Mutating a nanobody against an Aliarcobacter butzleri outer membrane protein

The target, an outer membrane protein from Aliarcobacter butzleri: MKKTLLKLTTATFLVATMAQAEMVLSVQGTNVEYMNENANGVGISWGFEKTLENKIYSSITFDFDYADIKNQALTGYSGNLKLGYSPLKDLNIYAIGSALTQSYNTTAYGFGYGGGISYNITNSIGLQAEYKTHTMTANSYEYDTSIATAGLKYSF

The starting nanobody, numbered sequentially rather than by an antibody scheme: QVQLVESGGGLVQAGGSLRLSCAASGSTFEIEAMGWYRQAPGKQRDFLAVILDTGLTNYADSVKGRFTISRDNAKNTAYLQMNSLKVEDTAVYYCAAYLSDESFDRYWGQGTQVTVSS

The predicted pose of the binder on its target:
């Protein structure tokens, strides 16, 4: 009974969130830590977000990040689930669960977590800042990678 | 196919230093990464350090600041400088290589014993 009720509650929440979600697009400056090096880069993010009347914030996004380290591209693609709270109008604070594929001289994959904050300046334009860390596997060796992002969010 | 030969192991007093070497031969592919691992008796093989062909490095937290990995790409050789050695660093140390041949498996050396006495 409890497991069945949890499944129904989860499915109902997802349907309600996605049916009324706004589409979002973000452009971001980034700083990525990779193999004990830090690099500045750029990123884009697109997805959906919703703030419910009870002030629960949720979002699903897909991100692409690009940076250069030692004249070689470092790229990342991530899927992100965000859940948080809107303590003030136009302000969102959230945790992030994330899956990442990251490429440099080989391709790695991993899972991670983070947090973020966003503030809507207008109905369509906001500011967003996030930090995520992932544990990655590449050719049977492991490493951690972190990314900080800040940028503009556009809502449709 | 690649062969890895470790050297430089031995007995050392706590607080001392050792330098391990791992020479790779027989590879027709670029060696994308070389790394060091260790295995104490009754334990799993633990990651210590890795160095990429671009020179980027990563270390396990347990050895950061004490161990330094380096490589000489012309000789296909990796080095592990181990300083401030502790008794708990006693283990068999293994070299690993990762080739550009798209194999997901690591190539291993036979290992070299490091024993740290108090």
């Amino acid at each position: 009974m409890k497991k069945t009720l949890l499944k129904l509650t989860t499915a109902t929440f997802l349907v309600a969130t996605m049916a009324q979600a706004e589409m979002v697009l973000s452009v971001q400056g980034t700083n990525v830590e990779y193999m004990n090096e830090n690099a500045n880069g750029v990123g884009i993010s697109w997805g959906f977000e919703k703030t419910l009347e009870n002030k629960i914030y949720s979002s699903i996004t897909f991100d692409f990040d690009y940076a250069d380290i030692k004249n070689q591209a470092l790229t990342g693609y991530s899927g992100n689930l965000k859940l948080g709270y809107s303590p003030l109008k136009d302000l969102n604070i959230y945790a992030i669960g994330s899956a990442l594929t990251q490429s440099y001289n080989t391709t790695a994959y991993g899972f991670g977590y983070g947090g973020g904050i966003s503030y809507n300046i207008t109905n369509s334009i906001g500011l967003q800042a996030e930090y995520k860390t992932h544990t990655m596997t590449a050719n049977s060796y492991e490493y951690d990678t972190s990314i900080a992002t800040a940028g503009l969010k556009y809502s449709f | 196919q690649v062969q890895l030969v470790e050297s430089g192991g031995g007995l050392v007093q706590a607080g001392g230093s050792l330098r391990l070497s791992c020479a790779a031969s027989g590879s027709t592919f670029e060696i994308e990464a070389m790394g060091w691992y260790r295995q104490a008796p009754g334990k799993q093989r633990d990651f210590l350090a890795v160095i990429l062909d671009t020179g980027l490095t990563n270390y396990a937290d347990s050895v950061k600041g004490r161990f330094t990995i380096s490589r000489d790409n012309a000789k296909n050789t990796a080095y592990l400088q181990m300083n401030s050695l502790k008794v708990e660093d006693t283990a068999v140390y293994y070299c690993a290589a990762y080739l550009s041949d798209e194999s997901f498996d690591r190539y291993w050396g036979q290992g070299t014993q490091v024993t740290v006495s108090s």

All structures and binding outcomes here were computed, and none was checked by experiment.

Trial 1. Y98F and S103A, both in CDR3, left predicted binding about unchanged. Phe98 lay against the target's Ser140 and Tyr141 just as the tyrosine had, suggesting that the hydroxyl mattered little. Position 103 made no lasting contact either way. The binder's Asp101 gained a hydrogen bond to target Thr106, but the starting design remained the template.

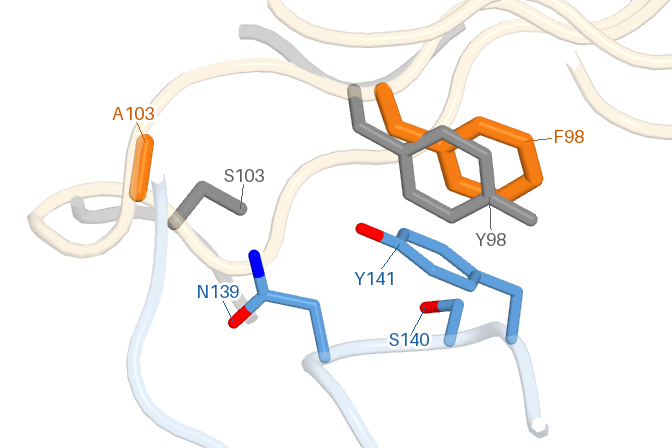
Y98F and S103A near target Asn139, Ser140 and Tyr141, with old side chains gray, new ones orange and target residues blue. These views use one predicted model apiece and draw its polar contacts as dashes; the text follows the consensus of the predictions, so the two can differ.

Trial 2. The CDR3 pair Y98N and R106N was predicted to boost binding. Asn98 gave up the ring's contact with target Tyr141, instead hydrogen-bonding to Ser140 and touching Thr106. Asn106 bonded to the target backbone at Asn139, where arginine had bonded at Ser140. Short amides plausibly suited this polar loop, and the binder's Ala33, Tyr37 and Leu52 also gained contacts. This design became the template.

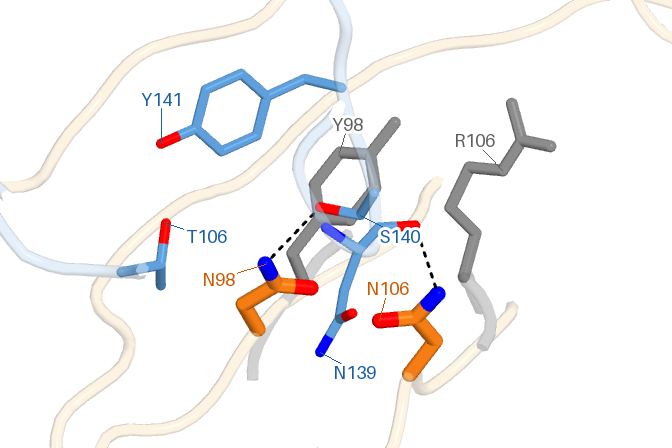
Y98N and R106N with target Thr106, Asn139, Ser140 and Tyr141.

Trial 3. With F104I and N106R in CDR3, the modelled interaction got weaker. The backbone of Phe104 had hydrogen-bonded to target Asn139, which Ile104 only grazed. Arg106 returned to the Ser140 backbone, and the binder's Tyr37 and Leu52 lost their recently gained contacts. Loosening the hold on Asn139 may have been the cost, and neither mutation was kept.

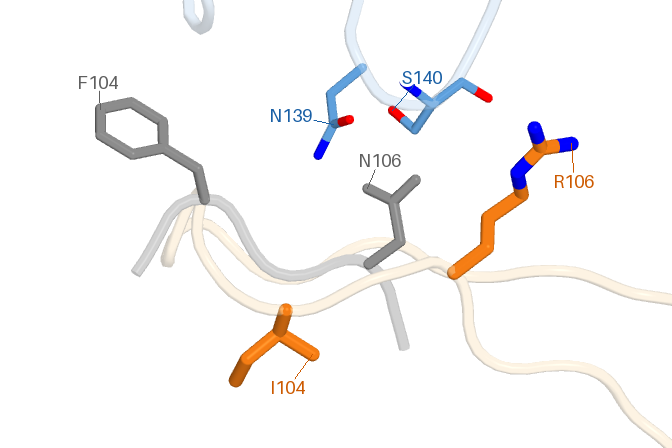
F104I and N106R beside target Asn139 and Ser140.

Trial 4. V50L and T57V in CDR2 had a strongly negative predicted effect. In the template, Val50 rested on target Tyr141 and the Thr57 backbone bonded to Asn36. The variant could not be placed reliably on the target, so crowding by the longer leucine was only a conjecture. The template stood.

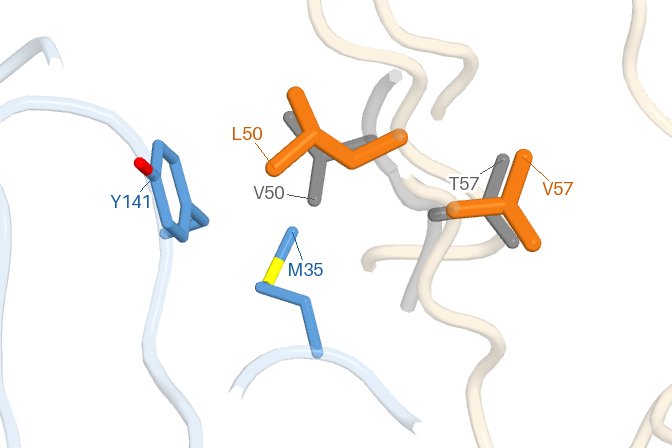
V50L and T57V, shown with target Met35 and Tyr141.

Trial 5. N58D in CDR2 with F104M in CDR3 scored below the template. Asp58 still touched target Met35 but traded a hydrogen bond to the Glu142 backbone for one to Asn36. Unlike asparagine, aspartate cannot donate to a backbone carbonyl, and it may also have been repelled by nearby glutamate. Met104 lost the backbone bond to Asn139. Both mutations were dropped.

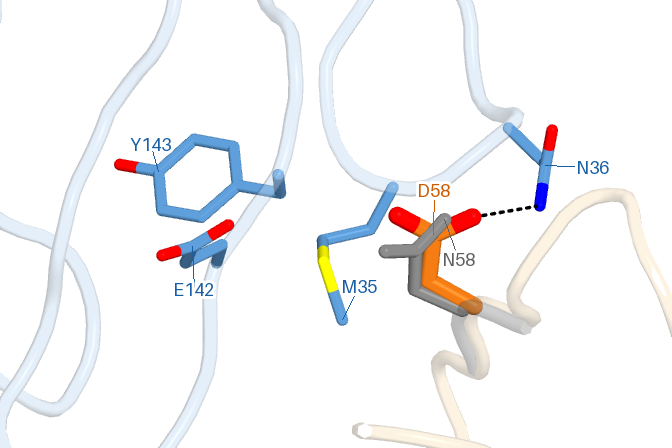
N58D among target Met35, Asn36, Glu142 and Tyr143.

Trial 6. L52R in CDR2 and N98Y in CDR3 were predicted to diminish binding sharply. Leu52 had nestled among the target's Tyr34, Met35, Tyr104, Asn105 and Tyr141, a largely hydrophobic patch likely to disfavor a charge. Asn98 had bonded to Ser140. No dependable arrangement emerged to reveal the new contacts, and the pair was discarded.

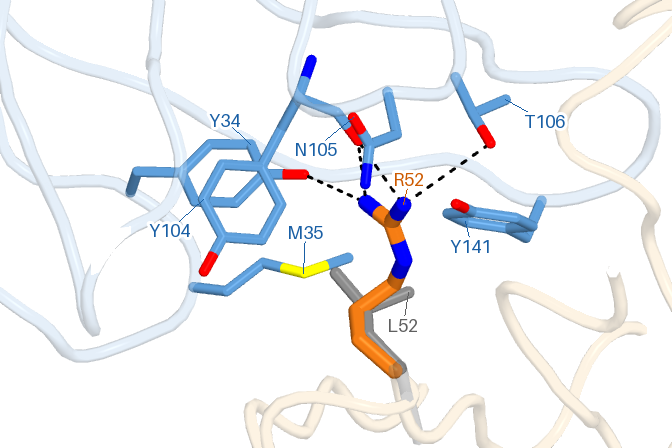
L52R with target Tyr34, Met35, Tyr104 and Tyr141.

Trial 7. E32H in CDR1 and T57W in CDR2 made the modelled interaction much stronger. Glu32 had engaged only target Asn105, whereas His32 lay along Tyr104, Asn105 and Thr106 and hydrogen-bonded to the Tyr104 backbone. Trp57 kept threonine's bond to Asn36, packed against that residue and added a backbone-to-backbone bond. The binder's Val50 also reached Met35, and its Asp101 backbone bonded to Asn105. Either ring could have driven the gain, and both entered the template.

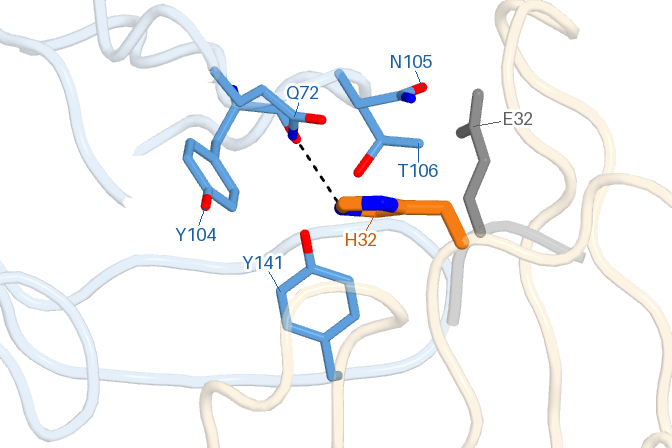
E32H beside target Tyr104, Asn105 and Thr106.

Trial 8. S100L and N106S in CDR3 scored level with the template. Leu100 leaned on target Asn105, which serine had hardly reached, while Ser106 stayed against Asn139 without bonding to its backbone. The binder's Tyr37, Ser103 and Phe104 gained contacts, but Asn98 lost its bond to the Ser140 backbone. Gains and losses apparently cancelled, and the template was retained.

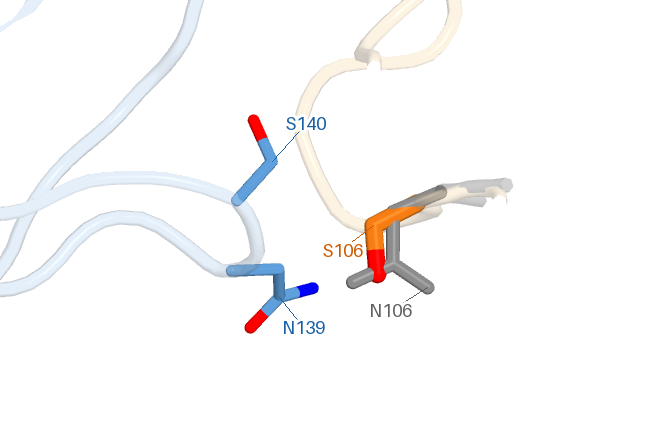
N106S next to target Asn139 and Ser140.

Trial 9. For L52A in CDR2 with A96F in CDR3, the predicted effect was strongly negative. Ala52 held none of leucine's contacts with target Tyr34, Met35, Tyr104 and Tyr141, probably leaving a hollow. Phe96 extended alanine's contact with Ser140 to include Tyr141, but the binder's His32 and Phe47 each lost some packing. Neither mutation was adopted.

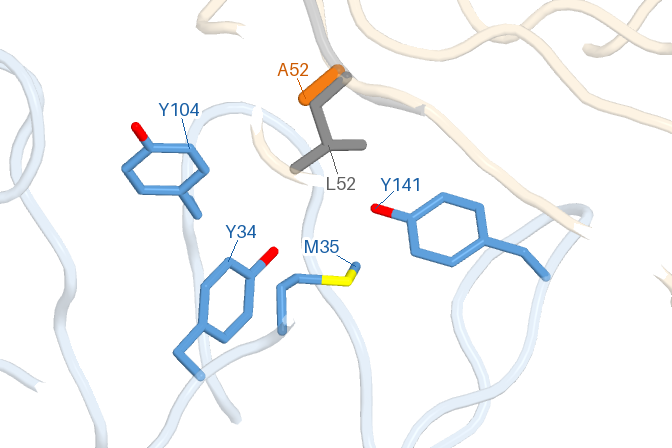
L52A facing target Tyr34, Met35, Tyr104 and Tyr141.

Trial 10. L52Y in CDR2 and A97Y in CDR3 scored far below the template. Ala97 had only brushed target Ser140, while Leu52 had filled the hydrophobic patch. Tyrosine may have been too bulky at either position, but the modelled complex was too uncertain to tell. The template stayed.

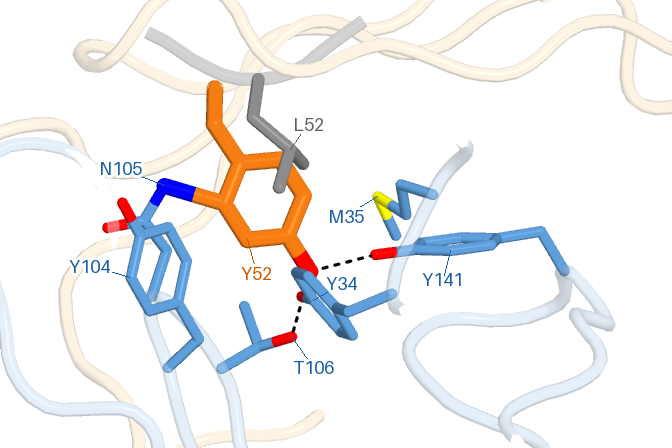
L52Y shown with target Tyr34, Met35, Tyr104 and Tyr141.

Trial 11. H32F in CDR1 and N98L in CDR3 were predicted to diminish binding greatly. Phe32 kept histidine's packing and added target Tyr141, but could not bond to the Tyr104 backbone. Leu98 touched Thr106 and forfeited asparagine's bonds to Ser140. Nonpolar packing seemed a poor substitute for these hydrogen bonds, and the pair was rejected.

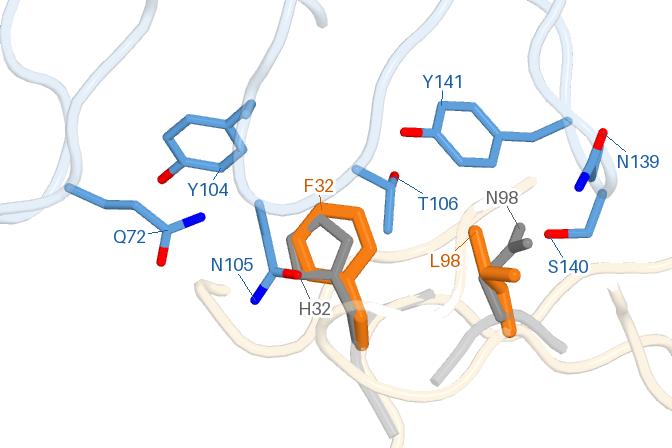
H32F and N98L with target Tyr104, Thr106, Ser140 and Tyr141.

Trial 12. The modelled interaction got much weaker with H32Y in CDR1 and L56F in CDR2. Tyr32 still bonded to the backbone of target Tyr104 but no longer packed on that residue. Phe56 touched the same target residues as leucine: Tyr34, Met35, Glu37, Ile69, Lys70 and Tyr104. The binder's Val50 and Leu52 lost contacts, suggesting that the larger rings unsettled their neighbors. Both were set aside.

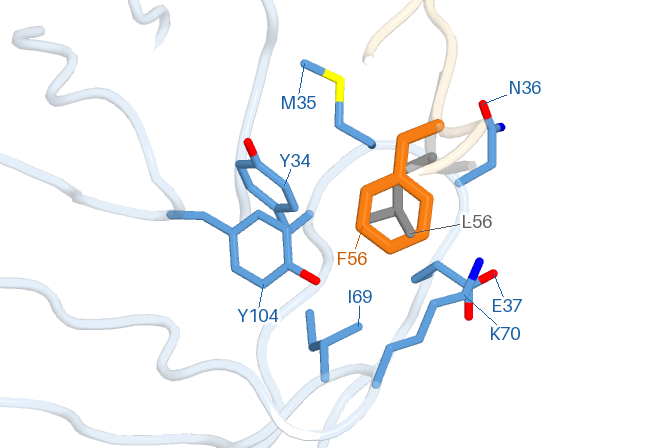
L56F among target Tyr34, Met35, Glu37, Ile69, Lys70 and Tyr104.

Trial 13. Reverting W57T in CDR2 and N106R in CDR3 had a large negative predicted effect. Thr57 kept a bond to target Asn36 but lost tryptophan's packing and backbone pairing, and the binder's Val50 left Met35. Arg106 preserved the bond to the Asn139 backbone and also touched Ser140. This pointed to tryptophan's removal as the likelier cause, without isolating it. The template was unchanged.

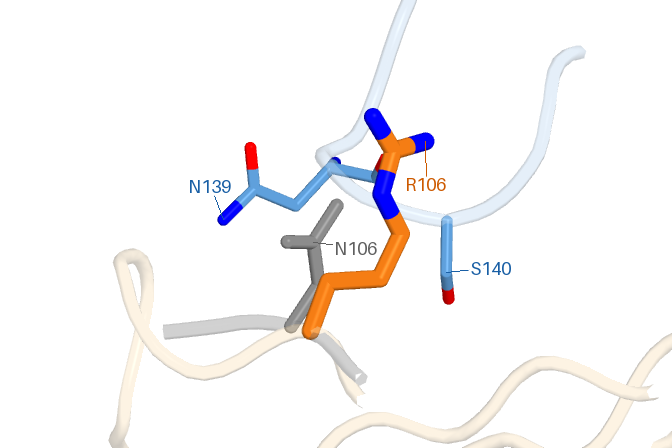
N106R beside target Asn139 and Ser140.

Trial 14. T54V in CDR2 with F104S in CDR3 was predicted to diminish binding. Valine resembles threonine in shape and still met target Lys70 and Tyr104, but lacked the hydroxyl to bond with Tyr104. The binder's Leu56 also lost touch with Ile69. Since Ser104 preserved the backbone bond to Asn139, the missing hydroxyl was a plausible explanation. Neither mutation was kept.

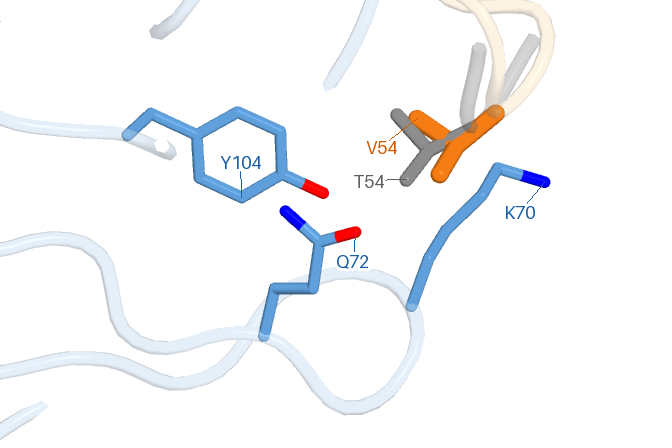
T54V near target Lys70, Gln72 and Tyr104.

Trial 15. H32D in CDR1 and N98Y in CDR3 scored well below the template, by a large margin. Asp32 engaged only target Asn105, much like the original glutamate. Tyr98 rested on Asn139 and Tyr141 instead of bonding to Ser140, and the binder's Ala33 lost Tyr141. The pair undid contacts that had accompanied earlier gains, and it was dropped.

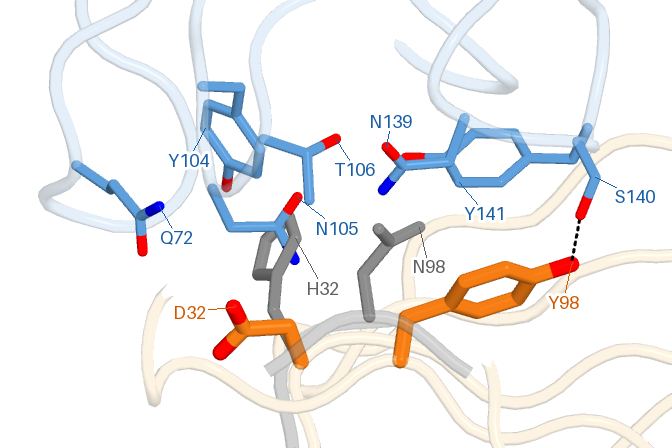
H32D and N98Y with target Tyr104, Asn105, Asn139, Ser140 and Tyr141.

Trial 16. L52V and N58K in CDR2 greatly weakened the modelled interaction. Valine, apparently too short, only skimmed target Met35 and Tyr104. Lys58 scarcely reached Met35 and lost asparagine's contact with Tyr143 and its bond to the Glu142 backbone, forming no salt bridge in exchange. New contacts elsewhere did not compensate, so the template stood.

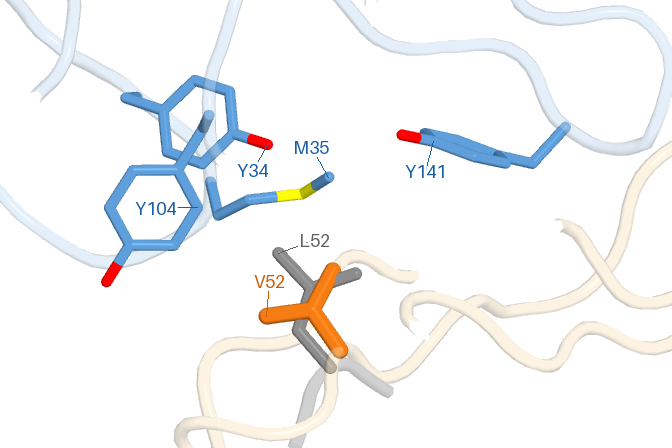
L52V facing target Tyr34, Met35, Tyr104 and Tyr141.

Trial 17. The predicted effect of A97W and D105N in CDR3 was negative. Before and after, binder position 97 made only glancing contact with target Ser140, as did position 105 with Asn139. The contacts did not explain the decline, and neither mutation was carried forward.

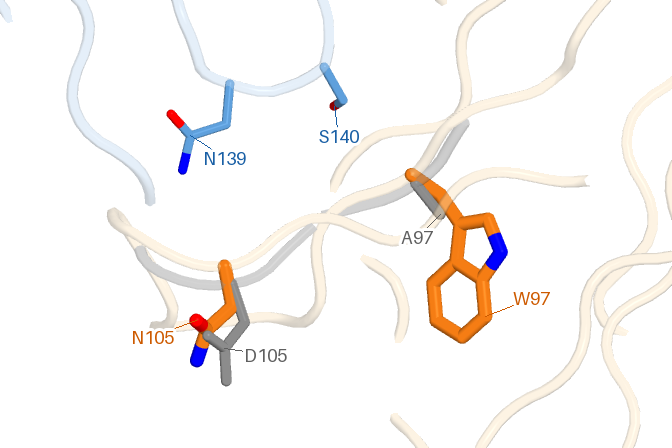
A97W and D105N near target Asn139 and Ser140.

Trial 18. V50M in CDR2 with S103T in CDR3 scored far below the template. Met50 touched target Met35 and Tyr141 as valine had, and Thr103 went from serine's faint contact with Asn139 to a backbone hydrogen bond. However, the binder's Leu52 lost Met35 and Trp57 lost its backbone pairing with Asn36. The longer methionine may have displaced CDR2, and the pair was rejected.

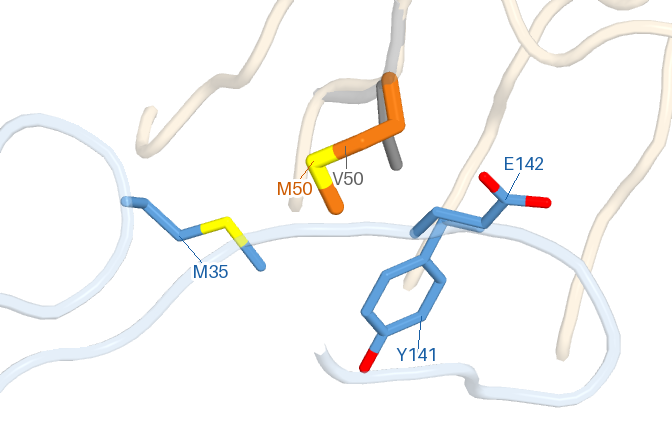
V50M with target Met35, Tyr141 and Glu142.

The best design was the template from trial 7, carrying E32H, T57W, Y98N and R106N. It scored far above the start, with a confidently predicted interface. Its sequence: QVQLVESGGGLVQAGGSLRLSCAASGSTFEIHAMGWYRQAPGKQRDFLAVILDTGLWNYADSVKGRFTISRDNAKNTAYLQMNSLKVEDTAVYYCAANLSDESFDNYWGQGTQVTVSS

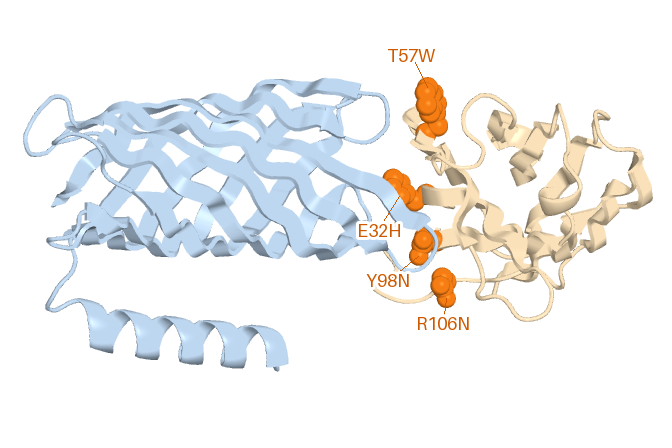
The final complex, with the target pale blue, the binder pale orange and side chains that differ from the start as orange spheres.

Because mutations came in pairs, preferences at single positions remained inferences. Against the target's Tyr34, Met35, Tyr104 and Tyr141, the predictions favored closely fitted aliphatic side chains in the binder: Val50, Leu52 and Leu56. Around these, they favored His32 along target residues 104 to 106, the Thr54 hydroxyl at Tyr104, Trp57 against Asn36, and Asn58 at the Glu142 backbone. At the target's Asn139 and Ser140 they favored short polar groups, Asn98 and, less strictly, Asn106. The binder's Phe104 backbone and its framework residues Tyr37 and Phe47 supported the same stretch of target.

The predictions argued against enlarging binder positions 50 or 56, resizing Leu52, placing a charge at 52 or 58, putting an acid or a larger ring at 32, and trading the hydrogen bonds of Thr54 or Asn98 for nonpolar contact.